Q: What are the two starting sequences?

A: The target is the bacterial UPF0102 protein AUK28_04440: MTQERLSLGRLGERLAREYLQERGYRVVAENFRTRLGEIDLIARHGKTLVFVEVKTRRSHTHGHPFEAVTPRKQAQLSRVALEYMSREGGVDQLARFDVVGITVRPAETRIELVTNAFALATGR

The binder is an antibody Fv: VH: QVQLQQSGPDVVRPGVSVKISCKGSGYTFKNPYMHWVKQSHAKSLEWIGVINPNDGETKYNQKFKGKAAITVDKSSSTAYLELARLTSEDSAIYYCASSSSPTYLRYWGQGTSVTVSS VL: DIVLTQSPATLSVTPGDSVSLSCRASQTVGDDLHWYQQKSHESPRLLIKYYFVLLSGIPSRFSGSGSGTDFTLSINSVETEDFGMYFCQQGNDQQLTFGAGTKLELK

The predicted pose of the binder on its target:
């Protein structure tokens, strides 16, 4: 058993949490899971509830953009977010999705935040 | 930019208490963890405990339970460490440190020297 | 309590040398092993978090490695400003402990 080693994804989530907290986000949940899927981080930023997708990679080619969250994934994440909101504070509160991209390199780790990366899909 | 300013040095007699302040500027109380650390002779470092300034929740090193009390005043952006029933073993430099993580100490104050003199 | 053993206690070097400082934990600390520098008459300064993640503003000659119980801080081509104390620290279960430190000094 290798308890000593975080997966790259788990390290990325810790780095994202710390990065967001230094920028005024207050993290209220991590790895929120339902039958429909999982949201990596949930936070407050001012009055807005923010659902955060964390993307982590190793790259030898710097500057390549992270791929956008697909429309299918956006719909899935929106359903998970709406379930969270129904349990916490109601579905009418202000909400958005942010994306944190993390590139881990031997001498440097870069973190990029895209606020309001896509809209919460409120159903049909 | 996080900056932590601690109160000046104290020389006190055994048996009394001392209260050290740590005032943050800028973004200090956005970080959910304010830690205190003791540095005694021979440069050894001991973690005393931590407070979350937003809800006042604390956690202590068992060694310092009954010795140390950590509090905050949110209106002044100031954290406090109170040390009770001082002995010569309490003579040390005391640091506050602000962090976004409960596991490491990101931004450090300048330290406050406490000397217990009989 | 998790005990961190740092070696050597003192390391005497000439600027330009490359050095490695060891930190061994009495049990696994996962990734929660961090490194600090303390120069004379100064507060400690966080250099590396999660054993290998270099903090912004820290020179790239510093690096960290290791896993589980054995961790290393490396300085490639020591500069005169690097002399001072180096501490490792673990944060497992939010019960923080420090090593006794390694003094890096001019030979």
């Amino acid at each position: 058993m290798t308890q000593e080693r975080l997966s790259l994804g788990r390290l990325g989530e810790r780095l994202a949490r710390e990065y967001l907290q230094e920028r005024g986000y207050r993290v209220v949940a991590e790895n929120f899971r339902t039958r429909l899927g999982e949201i990596d981080l949930i936070a407050r930023h001012g009055k807005t509830l923010v659902f955060v997708e964390v993307k982590t990679r190793r790259s030898h080619t710097h500057g390549h953009p992270f791929e956008a969250v697909t429309p299918r994934k956006q719909a899935q994440l929106s359903r998970v977010a709406l379930e969270y909101m129904s349990r916490e504070g109601g579905v009418d509160q202000l909400a958005r999705f942010d994306v944190v991209g993390i590139t881990v390199r031997p001498a440097e780790t870069r973190i990029e935040l895209v606020t309001n990366a896509f809209a919460l899909a409120t159903g049909r | 930019q996080v900056q932590l300013q601690q109160s000046g040095p104290d020389v006190v007699r055994p048996g009394v208490s001392v209260k050290i302040s740590c005032k943050g500027s800028g973004y200090t109380f956005k970080n959910p963890y304010m830690h205190w650390v003791k540095q005694s002779h021979a440069k050894s470092l001991e973690w005393i405990g931590v407070i979350n300034p937003n809800d006042g929740e604390t956690k202590y090193n068992q060694k310092f339970k009954g010795k140390a009390a950590i509090t905050v005043d949110k209106s002044s952006s100031t954290a406090y460490l109170e040390l009770a029933r001082l002995t010569s073993e309490d003579s040390a430099i005391y640091y506050c440190a602000s962090s976004s993580s409960p596991t490491y100490l990101r931004y450090w104050g300048q330290g406050t020297s406490v000397t217990v003199s009989s | 309590d998790i005990v961190l053993t740092q070696s050597p206690a003192t390391l005497s070097v000439t600027p330009g040398d490359s050095v490695s400082l060891s930190c061994r934990a009495s049990q696994t600390v996962g990734d929660d092993l961090h490194w600090y520098q303390q120069k004379s008459h100064e507060s400690p300064r966080l250099l590396i978090k999660y054993y290998f993640v270099l903090l912004s503003g820290i020179p790239s000659r510093f690096s960290g490695s290791g896993s589980g119980t054995d961790f290393t801080l490396s300085i490639n081509s020591v500069e005169t400003e690097d002399f001072g104390m180096y501490f490792c620290q673990q944060g497992n279960d939010q019960q923080l402990t420090f090593g006794a430190g390694t003094k890096l000094e001019l030979k």

Q: Where do they meet?

A: The site spans target helix residues L11, R14, L15, R17, E18, Q21 and E22, strand residues R26, V104 and T109, and nearby loops. Every structure and binding effect here is computed, not measured. Numbering runs sequentially along each chain, with antibody residues marked heavy or light.

Q: How does the starting design fare with S to E at heavy position 101 and L to I at light position 54?

A: It ranks far lower. Heavy S101, in CDR-H3, rests against target E18, while light L54, in CDR-L2, only grazes target A107. The variant cannot be placed reliably. Repulsion between two glutamates is plausible, though either substitution could be responsible.

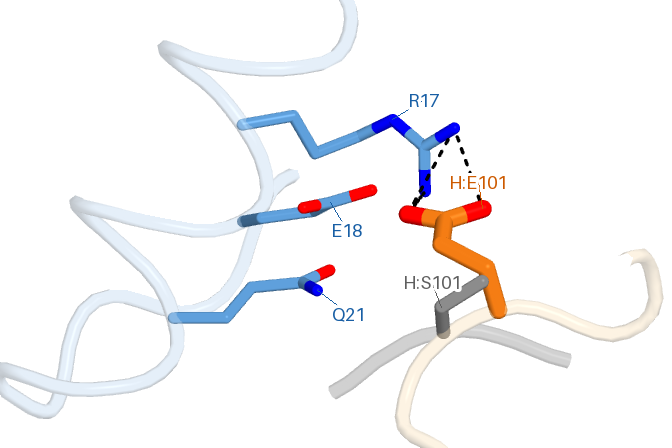
Heavy S101E near target R17, E18 and Q21, with the old side chain gray, the new one orange and the target blue. Only one of the repeated predictions is pictured each time, with dashes for its possible hydrogen bonds; a bond that most other predictions lack is treated as absent in the text.

Q: What about Y to G at heavy 107 with Y to L at light 50?

A: That is a large predicted loss. Heavy Y107 hydrogen-bonds to target E22. Light Y50 lies against target L11, R14, L15 and E18 and hydrogen-bonds to E18. The variant's position is uncertain, but neither replacement has a hydroxyl to offer a glutamate.

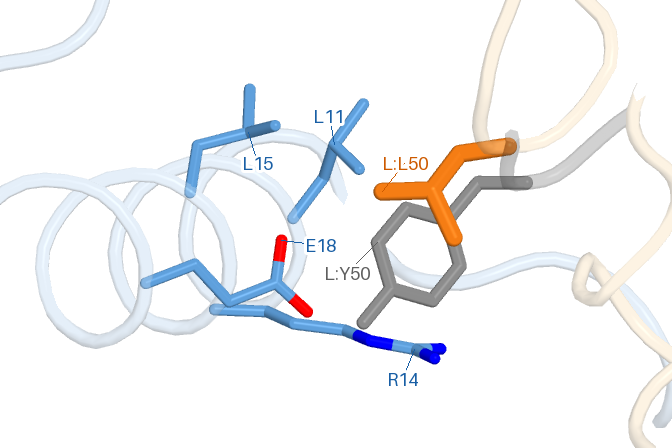
Light Y50L with target L11, R14, L15 and E18.

Q: And Y to R at heavy 104 with D to L at light 31?

A: Predicted affinity decreases sharply. Heavy Y104 touches and hydrogen-bonds to target E18, and light D31, in CDR-L1, hydrogen-bonds to the backbone of target L6. No dependable arrangement emerges. Arginine may suit E18 in charge but not in shape, and leucine's side chain cannot hydrogen-bond.

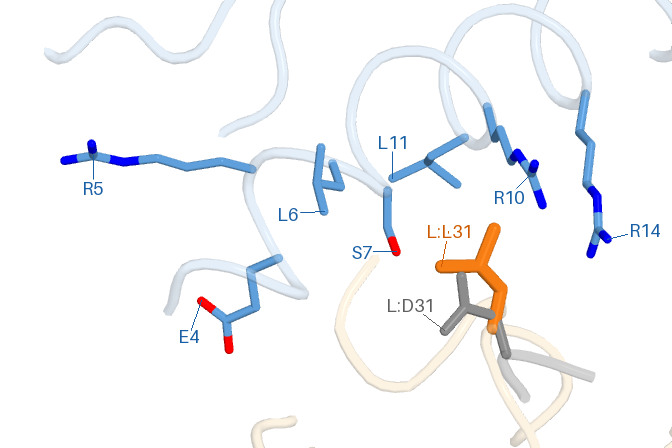
Light D31L near target L6 and R14.

Q: What comes of D to K at light 31 with Y to F at light 50?

A: The variant ranks much lower, and its placement is unresolved. Phenylalanine keeps the ring but lacks the hydroxyl that bonds to target E18. Lysine brings positive charge near target R5 and R14. Either could explain it.

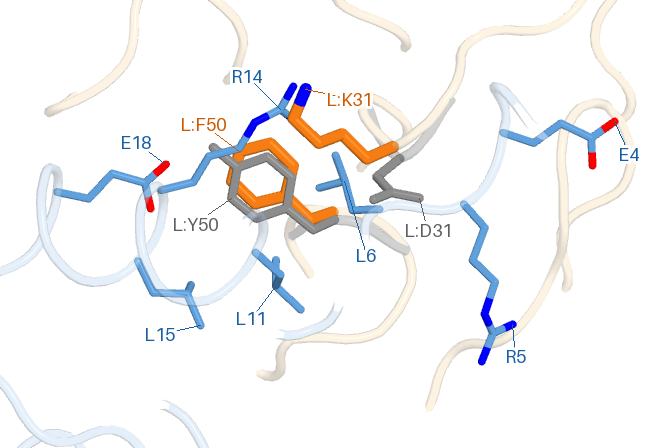
Light Y50F and D31K, laid onto the earlier design's pose, near target L6, R14 and E18.

Q: How about N to R at heavy 31 with G to D at light 30?

A: The predicted loss is large. Heavy N31, in CDR-H1, only brushes target Q21 and E22, and light G30 brushes target Q3. With no trustworthy model of the variant, these faint contacts leave the result unexplained.

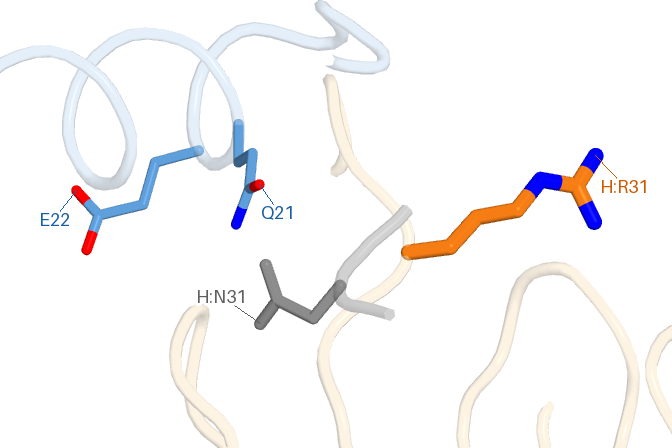
Heavy N31R beside target Q21 and E22.

Q: What happens with P to R at heavy 32 and F to L at light 52?

A: Predicted affinity holds about level. Heavy P32 sits against target Q21, whereas arginine just reaches E22. The smaller leucine at light 52 keeps target L11 but loses V104. In possible compensation, heavy N31 bonds to the backbone of target E22 and light D31 forms a salt bridge with target R14. The starting design remains the running best.

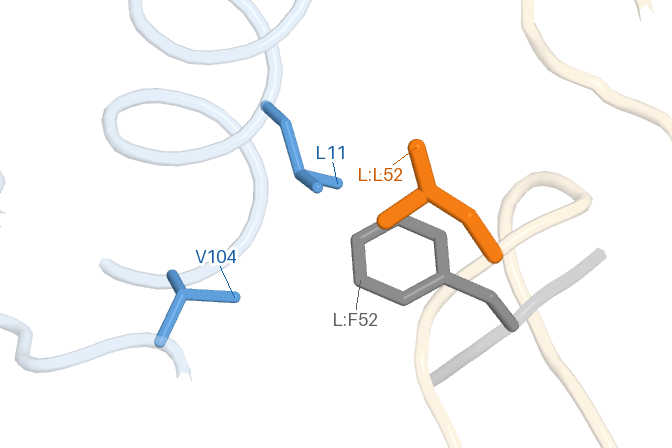
Light F52L with target L11 and V104.

Q: And T to V at heavy 28 with P to L at heavy 32?

A: This ranks higher and becomes the running best. Heavy V28 grazes target G24, where threonine has no steady contact, and heavy L32 lies against target E22 instead of Q21. The antibody shifts: heavy N31 hydrogen-bonds to the backbone of target Q21 and Y25, and heavy Y107 settles against E22, while light D32 loses its salt bridge with target R14. A closer CDR-H1 fit may outweigh that loss, but credit belongs to the pair.

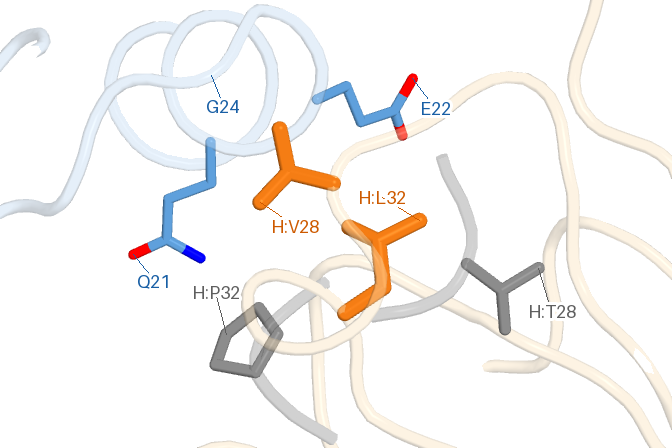
Heavy P32L and T28V near target Q21, E22 and G24.

Q: What about S to P at heavy 101 with Y to I at heavy 107?

A: The ranking is essentially unchanged, so neither is kept. Proline fits against target E18, which serine now only skims. Isoleucine gives up the tyrosine's contacts with target E22, but heavy R106 forms a salt bridge there and heavy S100 gains a hydrogen bond to target Q21. E22 apparently accepts another partner.

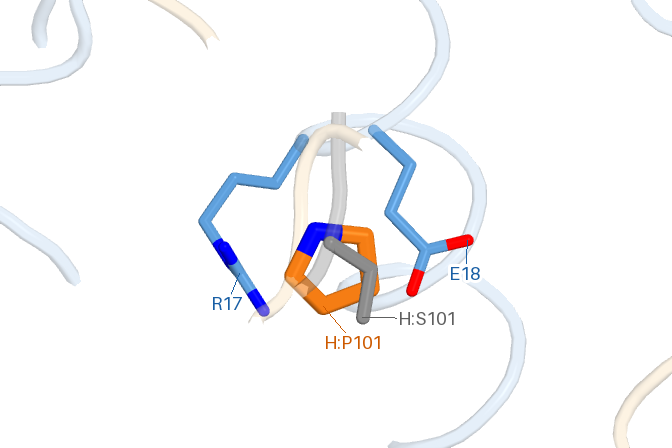
Heavy S101P near target R17 and E18.

Q: How does Y to F at light 50 do with L to F at light 54?

A: Predicted affinity decreases steeply, and the complex cannot be modelled with confidence. The hydroxyl for target E18 is again missing, while a bulky ring replaces the leucine near target A107. Two losses with Y50F implicate the hydroxyl without isolating it.

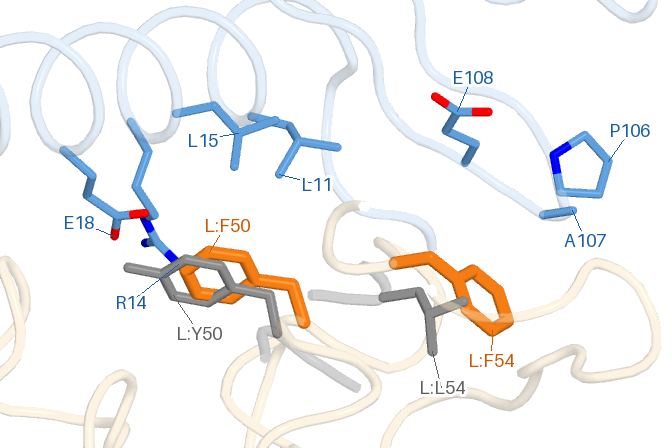
Light Y50F and L54F near target E18, P106 and A107.

Q: And S to K at heavy 100 with L to N at light 54?

A: It ranks far below the running best, with no reliable placement. Heavy S100 nestles against target E18 and bonds through its backbone to target Q21. Lysine may be too long there despite its favorable charge, though the polar asparagine near target A107 could also matter.

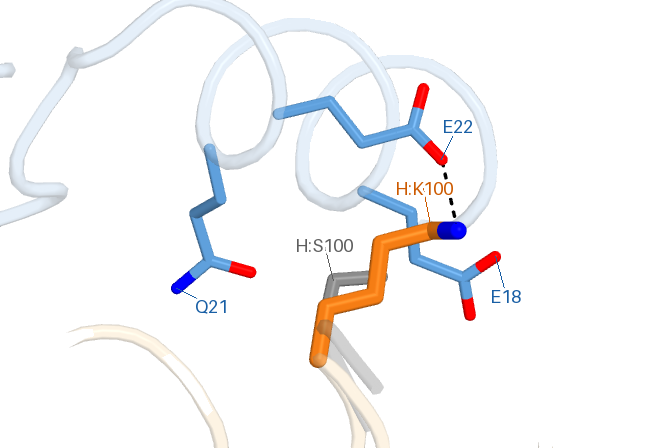
Heavy S100K with target E18, Q21 and E22.

Q: What about S to A at heavy 100 with P to S at heavy 102?

A: This is a predicted gain, and both join the running best. Alanine stays against target E18, though the backbone bond to Q21 drops out. Neither residue at heavy 102 steadily touches the target. The contacts do not explain the gain; removing proline might let CDR-H3 settle differently.

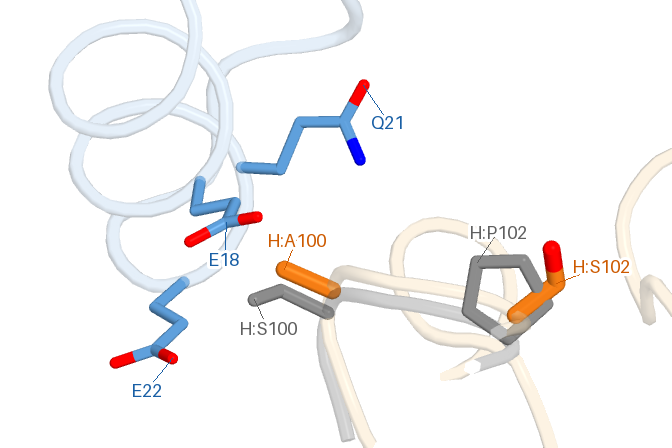
Heavy S100A and P102S near target E18, Q21 and E22.

Q: What follows from N to Y at heavy 54 with D to T at light 31?

A: Predicted affinity increases, and both are carried forward. Heavy N54, in CDR-H2, hardly reaches target R26, whereas tyrosine lies against it and forms a hydrogen bond. Aromatic rings often pair well with arginine. An unfavorable approach of heavy K30 to R26, both positive, also disappears. Light 31 trades the salt bridge it has by now with target R14 for contact with R5 and L6.

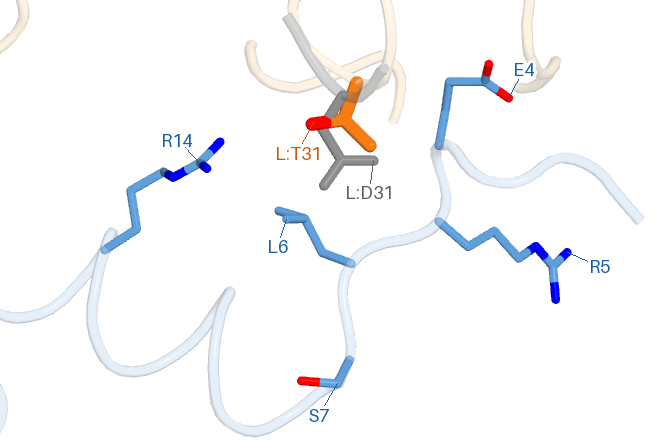
Light D31T near target R5, L6 and R14.

Q: And D to S at light 93 with Q to T at light 94?

A: There is no real predicted change, and neither is kept. These CDR-L3 positions make no steady target contact before or after. Light T31 loses touch with target R5 and L6, suggesting those contacts contribute little.

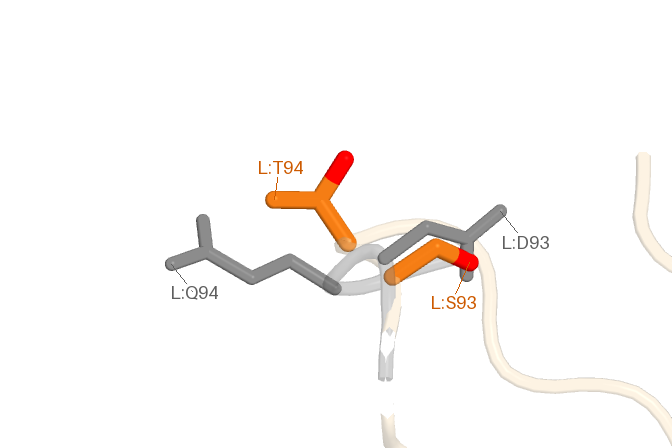
Light D93S and Q94T, with no target residue close enough to draw.

Q: How about Y to K at light 50 with F to W at light 52?

A: A large predicted loss results, and the binder's position becomes uncertain. Lysine could pair with target E18, but it lacks the ring that covers R14 and L15. Tryptophan may crowd target L11 and V104, where phenylalanine fits.

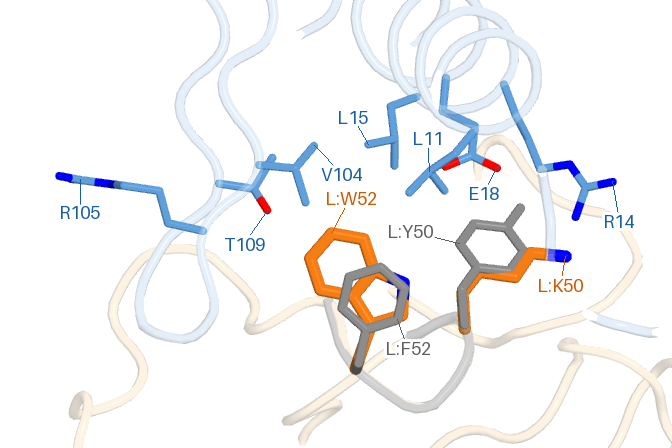
Light Y50K and F52W, laid onto the earlier design's pose, near target L11, R14, E18 and V104.

Q: What about T back to D at light 31, with D to S at light 93?

A: It ranks about the same, leaving the running best in place. Aspartate swaps threonine's contact with target R5 and L6 for a hydrogen bond to the L6 backbone, and light 93 stays clear of the target. This suggests heavy Y54 supplies most of the earlier predicted gain.

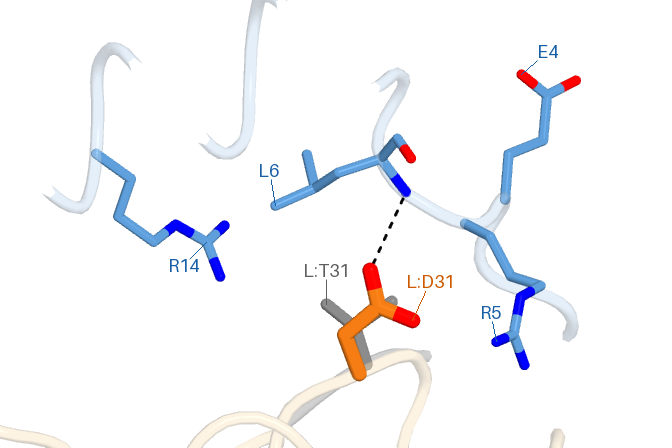
Light T31D near target R5, L6 and R14.

Q: And L to G at heavy 32 with L to Y at light 54?

A: The variant ranks far lower. Light Y54 goes beyond leucine's faint touch, lying against target P106 and A107 and bonding to the P106 backbone. But glycine loses heavy L32's contact with target E22, and the antibody shifts. Heavy Y107 also leaves E22, and light T31 leaves target R5. Heavy A100 and S101 gain contact with E22 and E18 respectively, which apparently does not compensate.

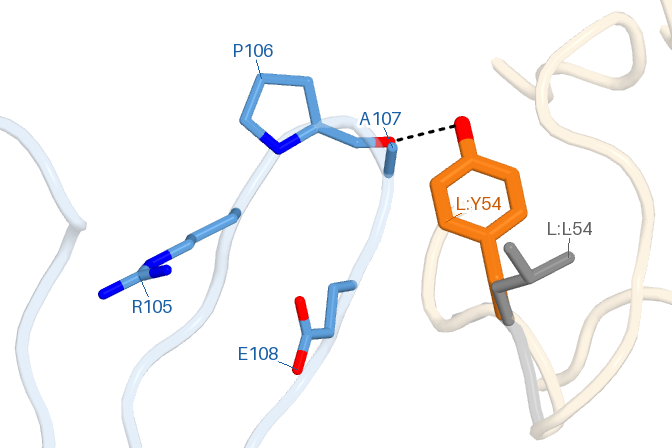
Light L54Y near target P106 and A107.

Q: Which design is best overall?

A: It carries heavy T28V, P32L, N54Y, S100A and P102S with light D31T, ranks far higher than the start, and has a confidently predicted interface: VH: QVQLQQSGPDVVRPGVSVKISCKGSGYVFKNLYMHWVKQSHAKSLEWIGVINPYDGETKYNQKFKGKAAITVDKSSSTAYLELARLTSEDSAIYYCASSASSTYLRYWGQGTSVTVSS VL: DIVLTQSPATLSVTPGDSVSLSCRASQTVGTDLHWYQQKSHESPRLLIKYYFVLLSGIPSRFSGSGSGTDFTLSINSVETEDFGMYFCQQGNDQQLTFGAGTKLELK

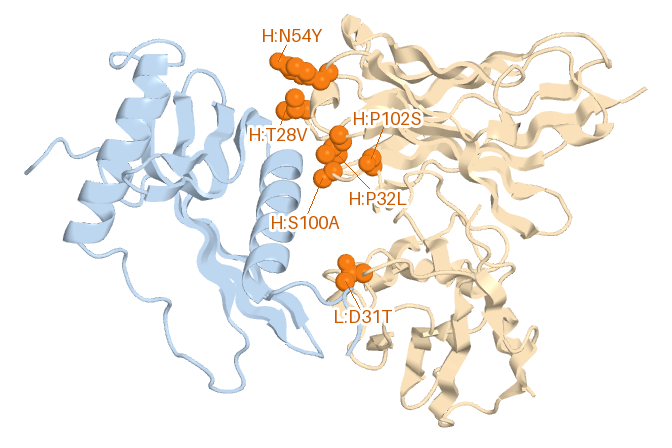
The final complex, with the target pale blue, the binder pale orange and the side chains that differ from the start as orange spheres.

Q: What does this target want from a binder?

A: Substitutions come in pairs here, so single-position preferences are inferences. The predictions favor surrounding target E18 with hydrogen-bonding tyrosines at light 50 and heavy 104, plus a salt bridge from light K49. Target E22 suits leucine at heavy 32 and a polar partner, such as heavy Y107. Heavy N31 bonds to the target backbone at Q21 and Y25, and tyrosine at heavy 54 suits target R26. Hydrophobic light F52 and V53 cover target L11, with F52 also reaching V104.

The predictions also favor a small residue at heavy 100 and a short polar one, threonine or aspartate, at light 31. They argue against replacing light Y50 or L54, putting glutamate at heavy 101, or reducing heavy 32 or 107 to glycine. Adding a long positive side chain near the target's glutamates brings no predicted gain in any of these variants.